# Mutating an Antibody Fv Against a Helical Viral Surface

The surface covered by the binder was mostly helical, with aromatic and aliphatic side chains set among acidic and basic ones. It belonged to a nucleotide modification associated domain-containing protein from a viral metagenome, possibly just one domain of it. All structures and binding changes described here were computed, and none was confirmed by measurement.

Target sequence: MNRVEQMKIVQTSALELFAKKNADYGDAFAKFGVIGVLMRIEDKIQRSLSITKNGVTLVNDEGIRDTLLDLHNYAAMALMLLDETTPVSETMIR

Starting Fv: VH: EVQLQQSGAELVRPGASVKLSCTASGFSSNNRYTHWVKQRPEQGLEWIGRINTVYSYTEYDPSFQGKATITADTSSNTAYLELSSLTSEDTAVYYCTRGSDGLFYYFAYWGQGTSVTVSS VL: DIQMTQSPASLSASVGETVTITCRASGNLYDEVAWYQQKQGKSPQLLVYNANNLADGVPSRFSGSGSGTQYSLKINSLQPEDFGSYYCQHGSDFPPITFGGGTKLEVK

Computed backbone of the complex, before any changes:
């Protein structure tokens, strides 16, 4: 299986998780804006890595895949918010 | 070793403002978030908001927008909670909290709490 | 927004009994649940994180369980020091953090 096909499989899983969470939480991420989403990205990075005085290790639990899928989706959500604040079509109408 | 030390109790008048402090010691540099939690008498816990102390980014529960302002001074490892336009509903104990390394939104460390009394 | 209902609001029990406190949510919490103990006049203390992981120094008589929309804290063989208030907490990224209403555990 090539890398494009692997990416499609990952993105399908991410979309399924996004759809479930969007049904549960609604449009809550929009209330916090791009900066709020970036703070969550930092949280998910730190959850994926155990960062302590003794060094960095990869978190190894059942939740690591779901945490990485959340991280993937948060980047997409930040792009959704950026596209809403600077729509290309409206900018070109002046 | 690891400690969150909060400023002392406040007795304030309605309409005034108050600024509470929380000084962190013993935490690793990776422990970047300080949270504030409110507890009114005979009521549960309410999350107010948090600050990333490295980048000074804040976020608030919507019910505290306009009421609370969280700031930090990284040189003194101190976070602040300012409450404006005080009313009797602001009478509470205010806690600062931090997570453990790698688990920053599960509050492993709590300050001793600061009692704020708004007297009419 | 996710709404959380903690039950019971108060509970009377004797030393040596086993008790269970439940937290229910209006939507899936994805195991992002913590439990806290607060003794009268003291700060809360973390007991459980990620639904079922004991925090450092917490006795093994405490356990967390659950999934989806319902999570529980179980205290086996209550000790005198276990009386106080208990809170669940959901740590979602959106909305960020919500506490349950609390359970006061009193000696019978």
């Amino acid at each position: 299986m090539n890398r494009v096909e692997q990416m499609k499989i990952v993105q399908t899983s991410a979309l399924e998780l996004f759809a479930k969470k969007n049904a549960d939480y609604g449009d809550a991420f929009a209330k916090f804006g791009v900066i709020g989403v970036l703070m969550r990205i930092e949280d998910k990075i730190q959850r994926s890595l155990s960062i302590t005085k003794n060094g960095v290790t990869l978190v190894n639990d059942e939740g690591i895949r779901d945490t990485l899928l959340d991280l993937h989706n948060y980047a997409a959500m930040a792009l959704m918010l950026l596209d809403e604040t600077t729509p290309v079509s409206e900018t070109m109408i002046r | 070793e690891v400690q969150l030390q909060q400023s002392g109790a406040e007795l304030v008048r309605p309409g005034a403002s108050v600024k509470l402090s929380c000084t962190a010691s013993g935490f690793s540099s990776n422990n970047r978030y300080t949270h504030w939690v409110k507890q009114r008498p005979e009521q549960g816990l309410e999350w107010i908001g948090r600050i990333n102390t490295v980048y000074s980014y804040t976020e608030y529960d919507p019910s505290f927008q306009g009421k609370a302002t969280i700031t930090a001074d990284t040189s003194s490892n101190t976070a602040y909670l300012e409450l404006s336009s005080l009313t009797s509903e602001d009478t509470a104990v205010y806690y600062c909290t931090r997570g453990s390394d790698g688990l920053f939104y599960y509050f492993a460390y709590w300050g001793q709490g600061t009692s704020v009394t708004v007297s009419s | 927004d996710i709404q959380m209902t903690q039950s019971p609001a108060s509970l009377s029990a004797s030393v040596g009994e086993t008790v269970t406190i439940t937290c229910r949510a209006s939507g899936n919490l994805y195991d992002e649940v913590a439990w806290y103990q607060q003794k009268q006049g003291k700060s809360p203390q973390l007991l459980v994180y990620n639904a079922n992981n004991l925090a450092d120094g917490v006795p093994s008589r405490f356990s967390g369980s659950g999934s989806g929309t319902q999570y529980s804290l179980k205290i086996n063989s209550l000790q005198p020091e276990d009386f106080g208030s208990y809170y669940c907490q959901h740590g979602s990224d959106f909305p960020p953090i919500t506490f349950g209403g609390g359970t006061k555990l009193e000696v019978k």

Numbering runs sequentially along each chain rather than following an antibody scheme. Binder residues are marked VH or VL, and unmarked residues belong to the target. Each trial was built on, and compared with, the best design so far, called the parent sequence.

## CDR-H2 at Ile35 and Met39

The first trial made one change, VH Tyr57Phe, and the predicted outcome was essentially no change in binding. Both rings lay against Ile35 and Met39, suggesting that the hydroxyl added little on this nonpolar patch. The parent sequence was retained.

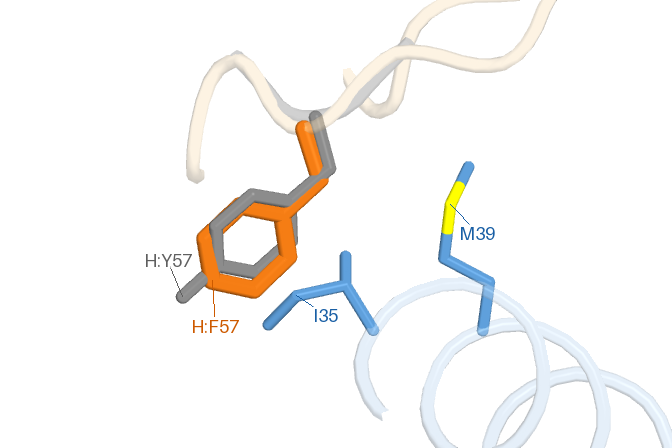
VH Tyr57Phe beside Ile35 and Met39, with the old side chain gray, the new one orange and target residues blue. Each close-up shows one of several predicted models, with close polar atoms joined by dashes; some don't hold up in repeat predictions, and the text doesn't count them.

For VH Tyr57Leu + VL Leu29Val, predicted binding held about level. The leucine kept contact with Ile35 but no longer reached Met39, while VL position 29, in CDR-L1, only grazed Tyr25 with either side chain. An aromatic ring at VH position 57 thus seemed dispensable, although neither mutation was kept.

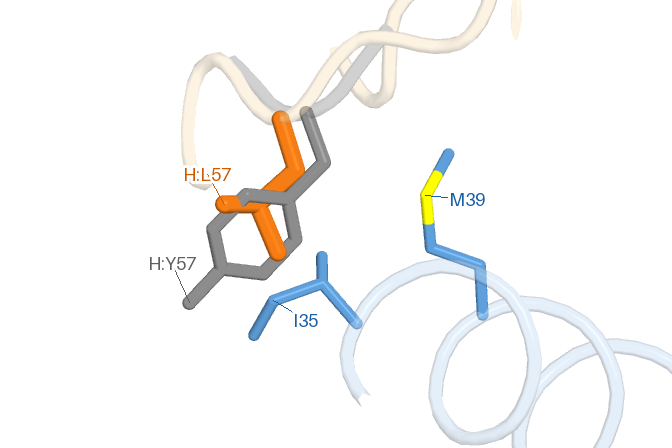
VH Tyr57Leu with Ile35 and Met39.

## CDR-H3 and CDR-H1 along the Asp43 helix

With VH Gly102Ser + Phe104Ser + Tyr105Lys, the modelled hold on the target loosened greatly. In the parent, VH Phe104 rested against Gln46, VH Gly102 skimmed Gln46 and Arg47, and VH Tyr105 had no consistent partner. The variant could not be placed reliably on the target, so no particular contact could be blamed. It was discarded.

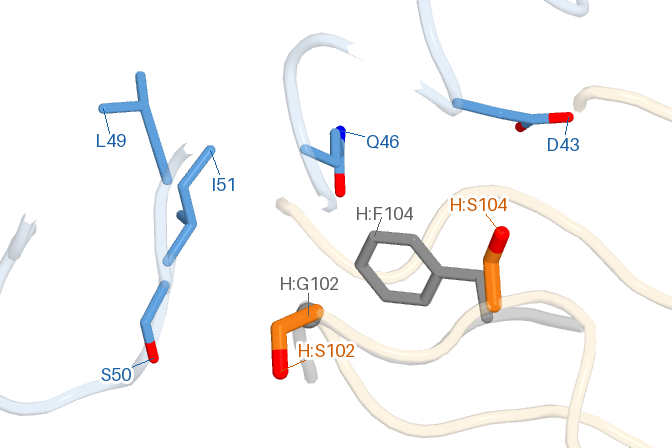
VH Gly102Ser + Phe104Ser, laid onto the parent's pose, near Asp43, Gln46 and Ile51.

The VH Tyr105Glu variant was expected to bind more tightly than the parent sequence. Where the tyrosine had made no lasting contact, the glutamate just reached Arg47. Attraction between opposite charges may have helped, but so faint a contact hardly explained the gain. This variant became the parent.

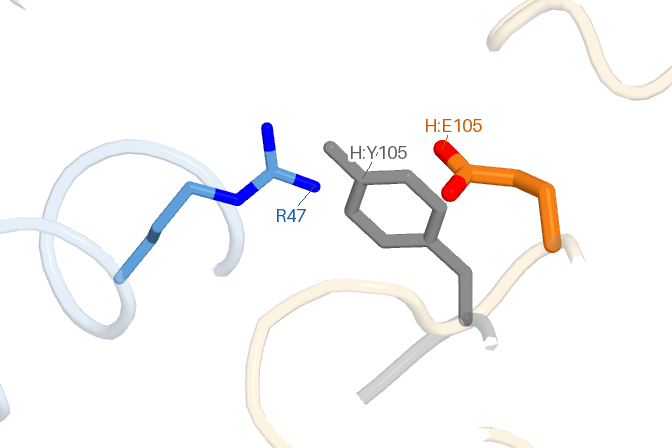
VH Tyr105Glu with Arg47.

VH Tyr33Trp + Phe104Glu came out as a predicted gain for binding. In CDR-H1, the tryptophan preserved the tyrosine's packing and hydrogen bond with Asp43 and added contact with Met39. An indole suits such a boundary, offering an NH to the carboxylate and a broad face to the methionine. VH position 104 largely lost its packing against Asp43, while VL Glu32 gained a salt bridge to Lys21 and VL His90 a hydrogen bond to Tyr25. Both mutations were carried forward, their contributions unseparated.

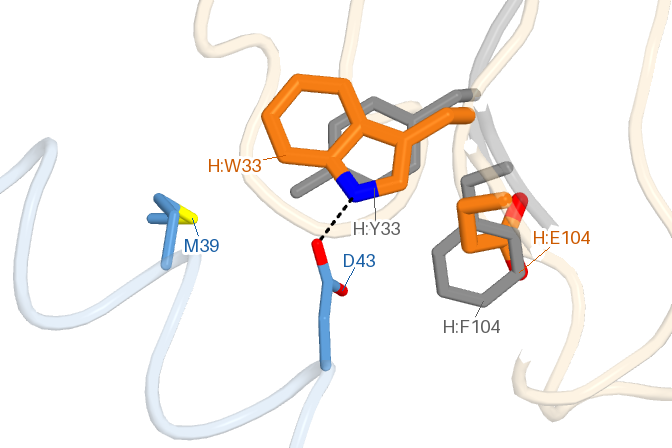
VH Tyr33Trp + Phe104Glu with Met39 and Asp43.

## CDR-L3 and CDR-H3 around Arg40, Lys44 and Arg47

The next trial introduced VH Gly102Ala + VL Asp93Tyr + Phe94His, and the computed outcome was a decline. VL Asp93 had formed a salt bridge with Lys44, a hydrogen bond with Tyr74 and a backbone hydrogen bond with Arg40; the tyrosine merely leaned on Tyr74. VL Phe94 had nestled among Ala28, Phe29, Phe32, Val37, Arg40, Tyr74 and Met77, whereas the more polar histidine met only Ala28. VH position 102 also lost its backbone hydrogen bond to Arg47. Any of these losses could have mattered, and the parent stayed.

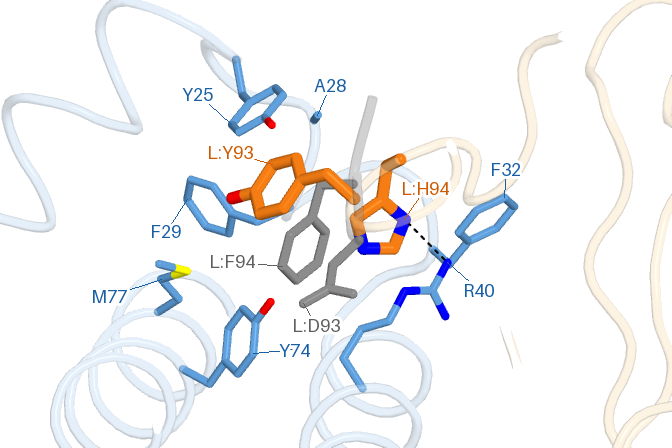
VL Asp93Tyr + Phe94His among Ala28, Phe29, Phe32, Arg40, Tyr74 and Met77.

For VH Leu103Asp, predicted binding remained much as before. The aspartate formed a salt bridge with Arg47, which the leucine had only brushed, but the VL Glu32–Lys21 and VL His90–Tyr25 interactions disappeared. Those losses, or the cost of stripping water from the charges, may have offset the new pair. The mutation was not kept.

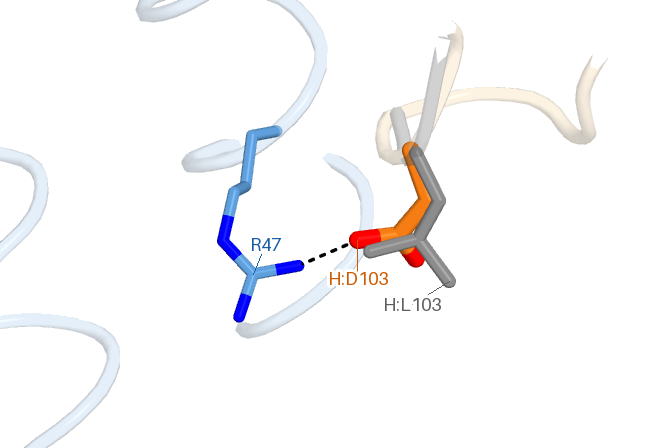
VH Leu103Asp with Arg47.

With VH Glu105Arg + VL Gly27Pro + Ile97Trp, the modelled grip tightened. None of the old residues had a stable contact in the parent's model. The proline, in CDR-L1, settled against Asp24 and Tyr25 and may have stiffened its loop, while the tryptophan grazed Arg40. Elsewhere, VH Asn30 gained a backbone hydrogen bond to Gln46 and VH Arg50 a salt bridge to Asp43. The new arginine sat near the like charges of Lys44 and Arg47, so simple charge matching could not explain VH position 105. All three mutations entered the parent sequence.

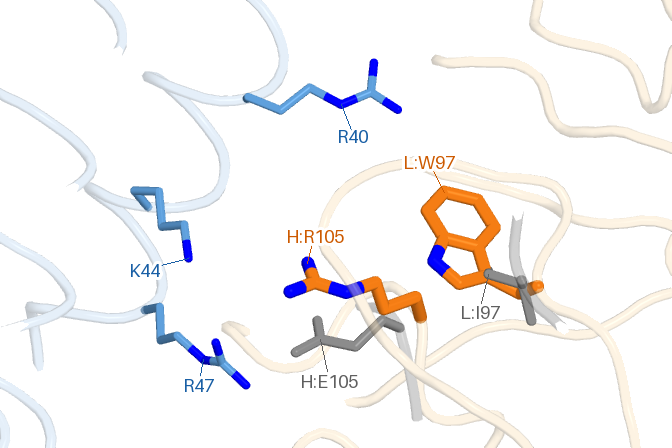
VH Glu105Arg + VL Ile97Trp with Arg40, Lys44 and Arg47.

## The VH loops near Met39 and Gln46

The VH Asn30Thr + Ser100Glu + VL Trp97Ala variant was expected to bind less tightly than the parent sequence. VH position 30 lost its backbone hydrogen bond to Gln46, VL position 97 lost its light touch on Arg40, and VH position 100 had no regular partner either way. The VH Arg50–Asp43 and VL Glu32–Arg47 salt bridges also vanished, hinting at indirect effects on neighboring loops. The variant was set aside.

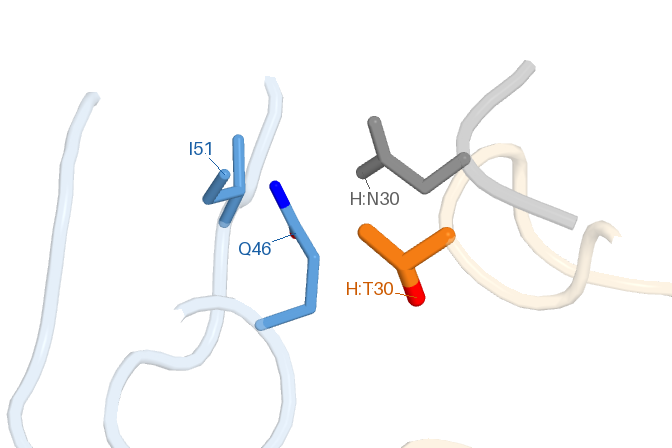
VH Asn30Thr with Gln46 and Ile51.

VH Trp33Leu + Glu104Gly amounted to a predicted loss for binding. Leucine, smaller and without a side-chain donor, gave up both the Met39 packing and the Asp43 hydrogen bond. Glycine removed the glutamate's contact with Asp43, and with it an awkward pairing of like charges. Neither that relief nor a new VH Arg105–Asp43 salt bridge appeared to compensate, and the parent was unchanged.

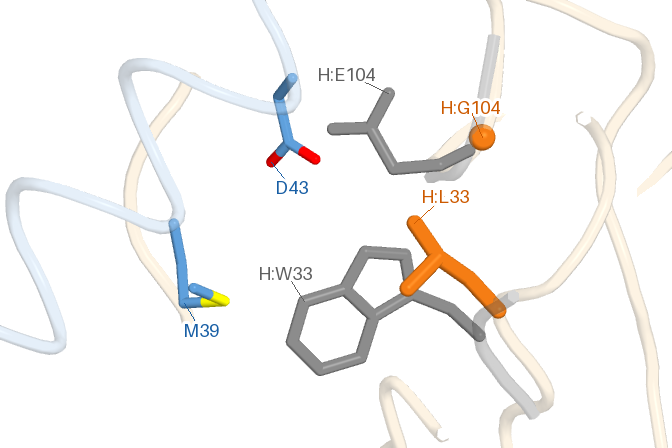
VH Trp33Leu + Glu104Gly with Met39 and Asp43.

VH Leu103Asp was then made in the newer parent, and the computed outcome was no appreciable change. The leucine had no persistent contact, while the aspartate lay against Arg47. VH Glu104 gained a salt bridge to that arginine as VL Glu32 lost one, suggesting that Arg47 had simply exchanged partners. The leucine stayed.

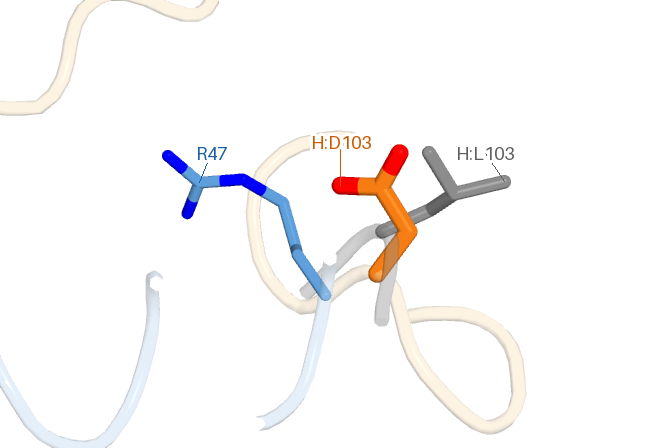
VH Leu103Asp with Arg47 in the newer background.

## CDR-L1, CDR-L3 and CDR-H1

For VL Pro27Ser + Tyr30Val + Glu32Arg, predicted binding worsened. The serine touched Ala23 instead of Asp24 and Tyr25. The valine met Lys20 and Lys21 but lacked the tyrosine's Tyr25 contact and Asp24 hydrogen bond. The charge reversal traded a salt bridge with Arg47 for one with Asp24, close to the positive Lys21. The whole binder also shifted on the target, obscuring the individual effects. These mutations were dropped.

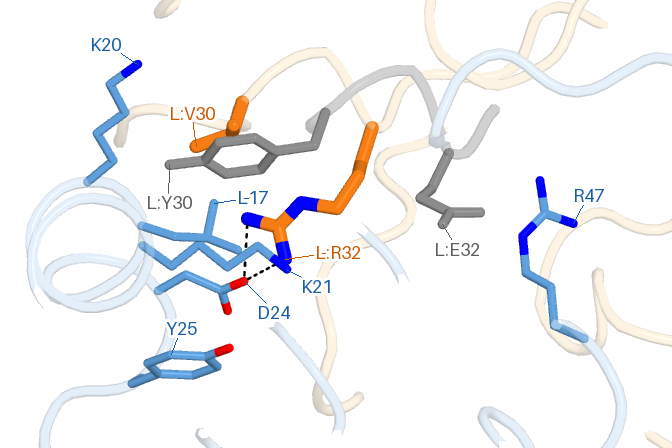
VL Tyr30Val + Glu32Arg with Lys20, Lys21, Asp24, Tyr25 and Arg47.

With VH Trp33Lys + VL Asp93Trp, the modelled hold loosened. The lysine formed salt bridges with Glu42 and Asp43 but left Met39, and VH Arg32 and VH Tyr55 lost their bonds to Glu42. The new tryptophan spread across Phe18, Lys21, Asn22, Tyr25, Tyr74 and Met77, yet gave up the links to Arg40 and Lys44. Broad new contact apparently could not replace the established interactions, so the parent remained.

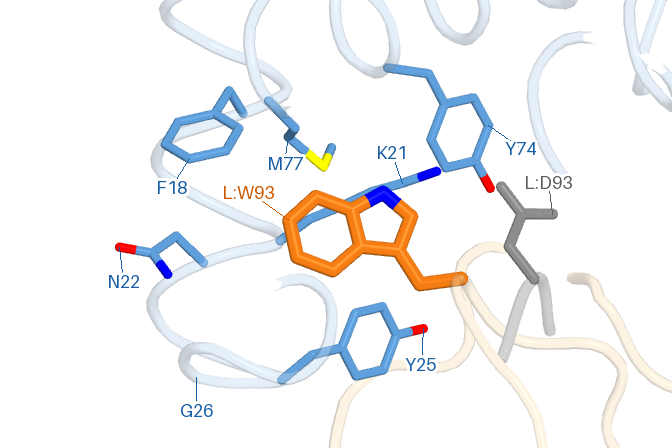
VL Asp93Trp among Phe18, Lys21, Asn22, Tyr25, Tyr74 and Met77.

The VH Ser29Phe + Trp33Tyr + VL Pro27Gly variant was expected to bind more weakly than the parent sequence. VH position 29 had no settled contact before or after. The other mutations restored starting residues: the tyrosine only skimmed Met39 and Asp43, and the glycine lost touch with Asp24 and Tyr25. This was consistent with a role for the tryptophan, the proline or both, and they were retained.

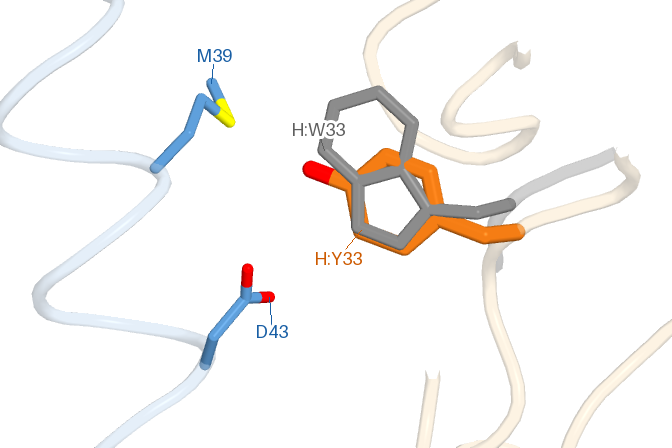
VH Trp33Tyr with Met39 and Asp43.

VL Leu29Arg + Asp93Ser proved a large predicted loss for binding. The arginine packed and hydrogen-bonded with Tyr25, which the leucine had scarcely reached. The serine kept the hydrogen bonds to Arg40 and Tyr74 but could not form the Lys44 salt bridge. That missing charge was a plausible cause, although arginine at a position that often points into CDR-L1 could also have disturbed the loop. The variant was not adopted.

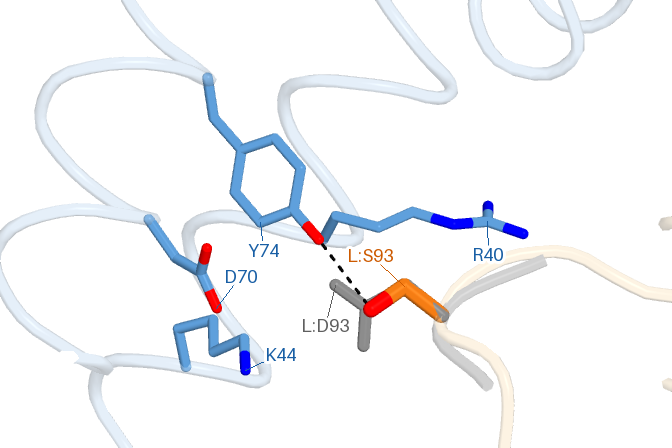
VL Asp93Ser with Arg40, Lys44, Asp70 and Tyr74.

## CDR-H2 at Arg40 and Asp43

Another trial made VH Arg50Thr + Glu59Leu, and the computed outcome was a decline. The short threonine lost the salt bridge to Asp43, and the leucine kept contact with Phe32 but lost the salt bridge to Arg40. VL Asp93 also parted from Lys44, and VL Glu32 from Arg47. Removing a like charge from beside Arg40 apparently did not repay these losses, and the parent stood.

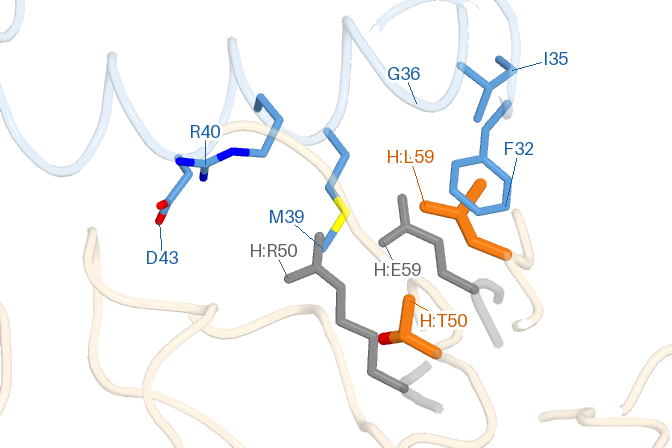
VH Arg50Thr + Glu59Leu with Phe32, Met39, Arg40 and Asp43.

## The whole interface

The best design carried VH Tyr33Trp + Phe104Glu + Tyr105Arg and VL Gly27Pro + Ile97Trp. It was predicted to bind far better than the starting Fv, with moderate confidence in the modelled interface.

Final Fv: VH: EVQLQQSGAELVRPGASVKLSCTASGFSSNNRWTHWVKQRPEQGLEWIGRINTVYSYTEYDPSFQGKATITADTSSNTAYLELSSLTSEDTAVYYCTRGSDGLERYFAYWGQGTSVTVSS VL: DIQMTQSPASLSASVGETVTITCRASPNLYDEVAWYQQKQGKSPQLLVYNANNLADGVPSRFSGSGSGTQYSLKINSLQPEDFGSYYCQHGSDFPPWTFGGGTKLEVK

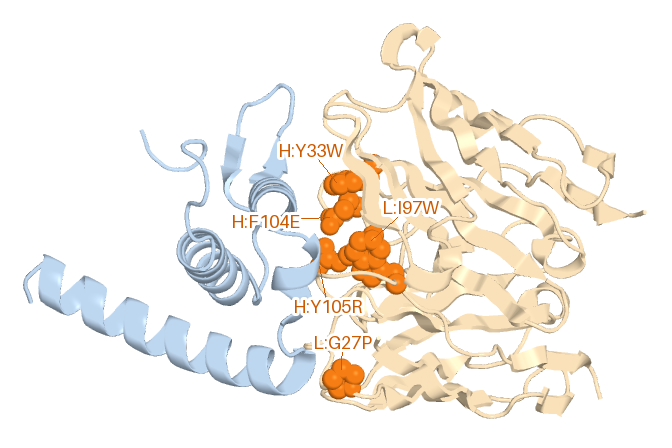
The final complex, with the target pale blue, the binder pale orange and side chains differing from the start as orange spheres.

The predictions favored an acid at VL position 93, facing Lys44 and Tyr74, beside a nonpolar ring at VL position 94, among Ala28, Phe29 and Phe32. At VH position 33 they favored tryptophan, bridging Met39 and Asp43. VL Pro27 and VL Tyr30 suited the Asp24–Tyr25 surface, while VH Arg50, VH Glu59 and VL Glu32 supplied opposite charges for Asp43, Arg40 and Arg47. These preferences rested on combined mutations, so their individual weights remained uncertain.

VH position 57 accepted tyrosine, phenylalanine or leucine, and VH position 105 followed no clear charge rule. The predictions argued against replacing VL Asp93 with a neutral residue, shrinking VH Trp33 or removing the charged pair in CDR-H2. They also gave no reward for another acid beside Arg47 at VH position 103, where new contacts came with losses elsewhere.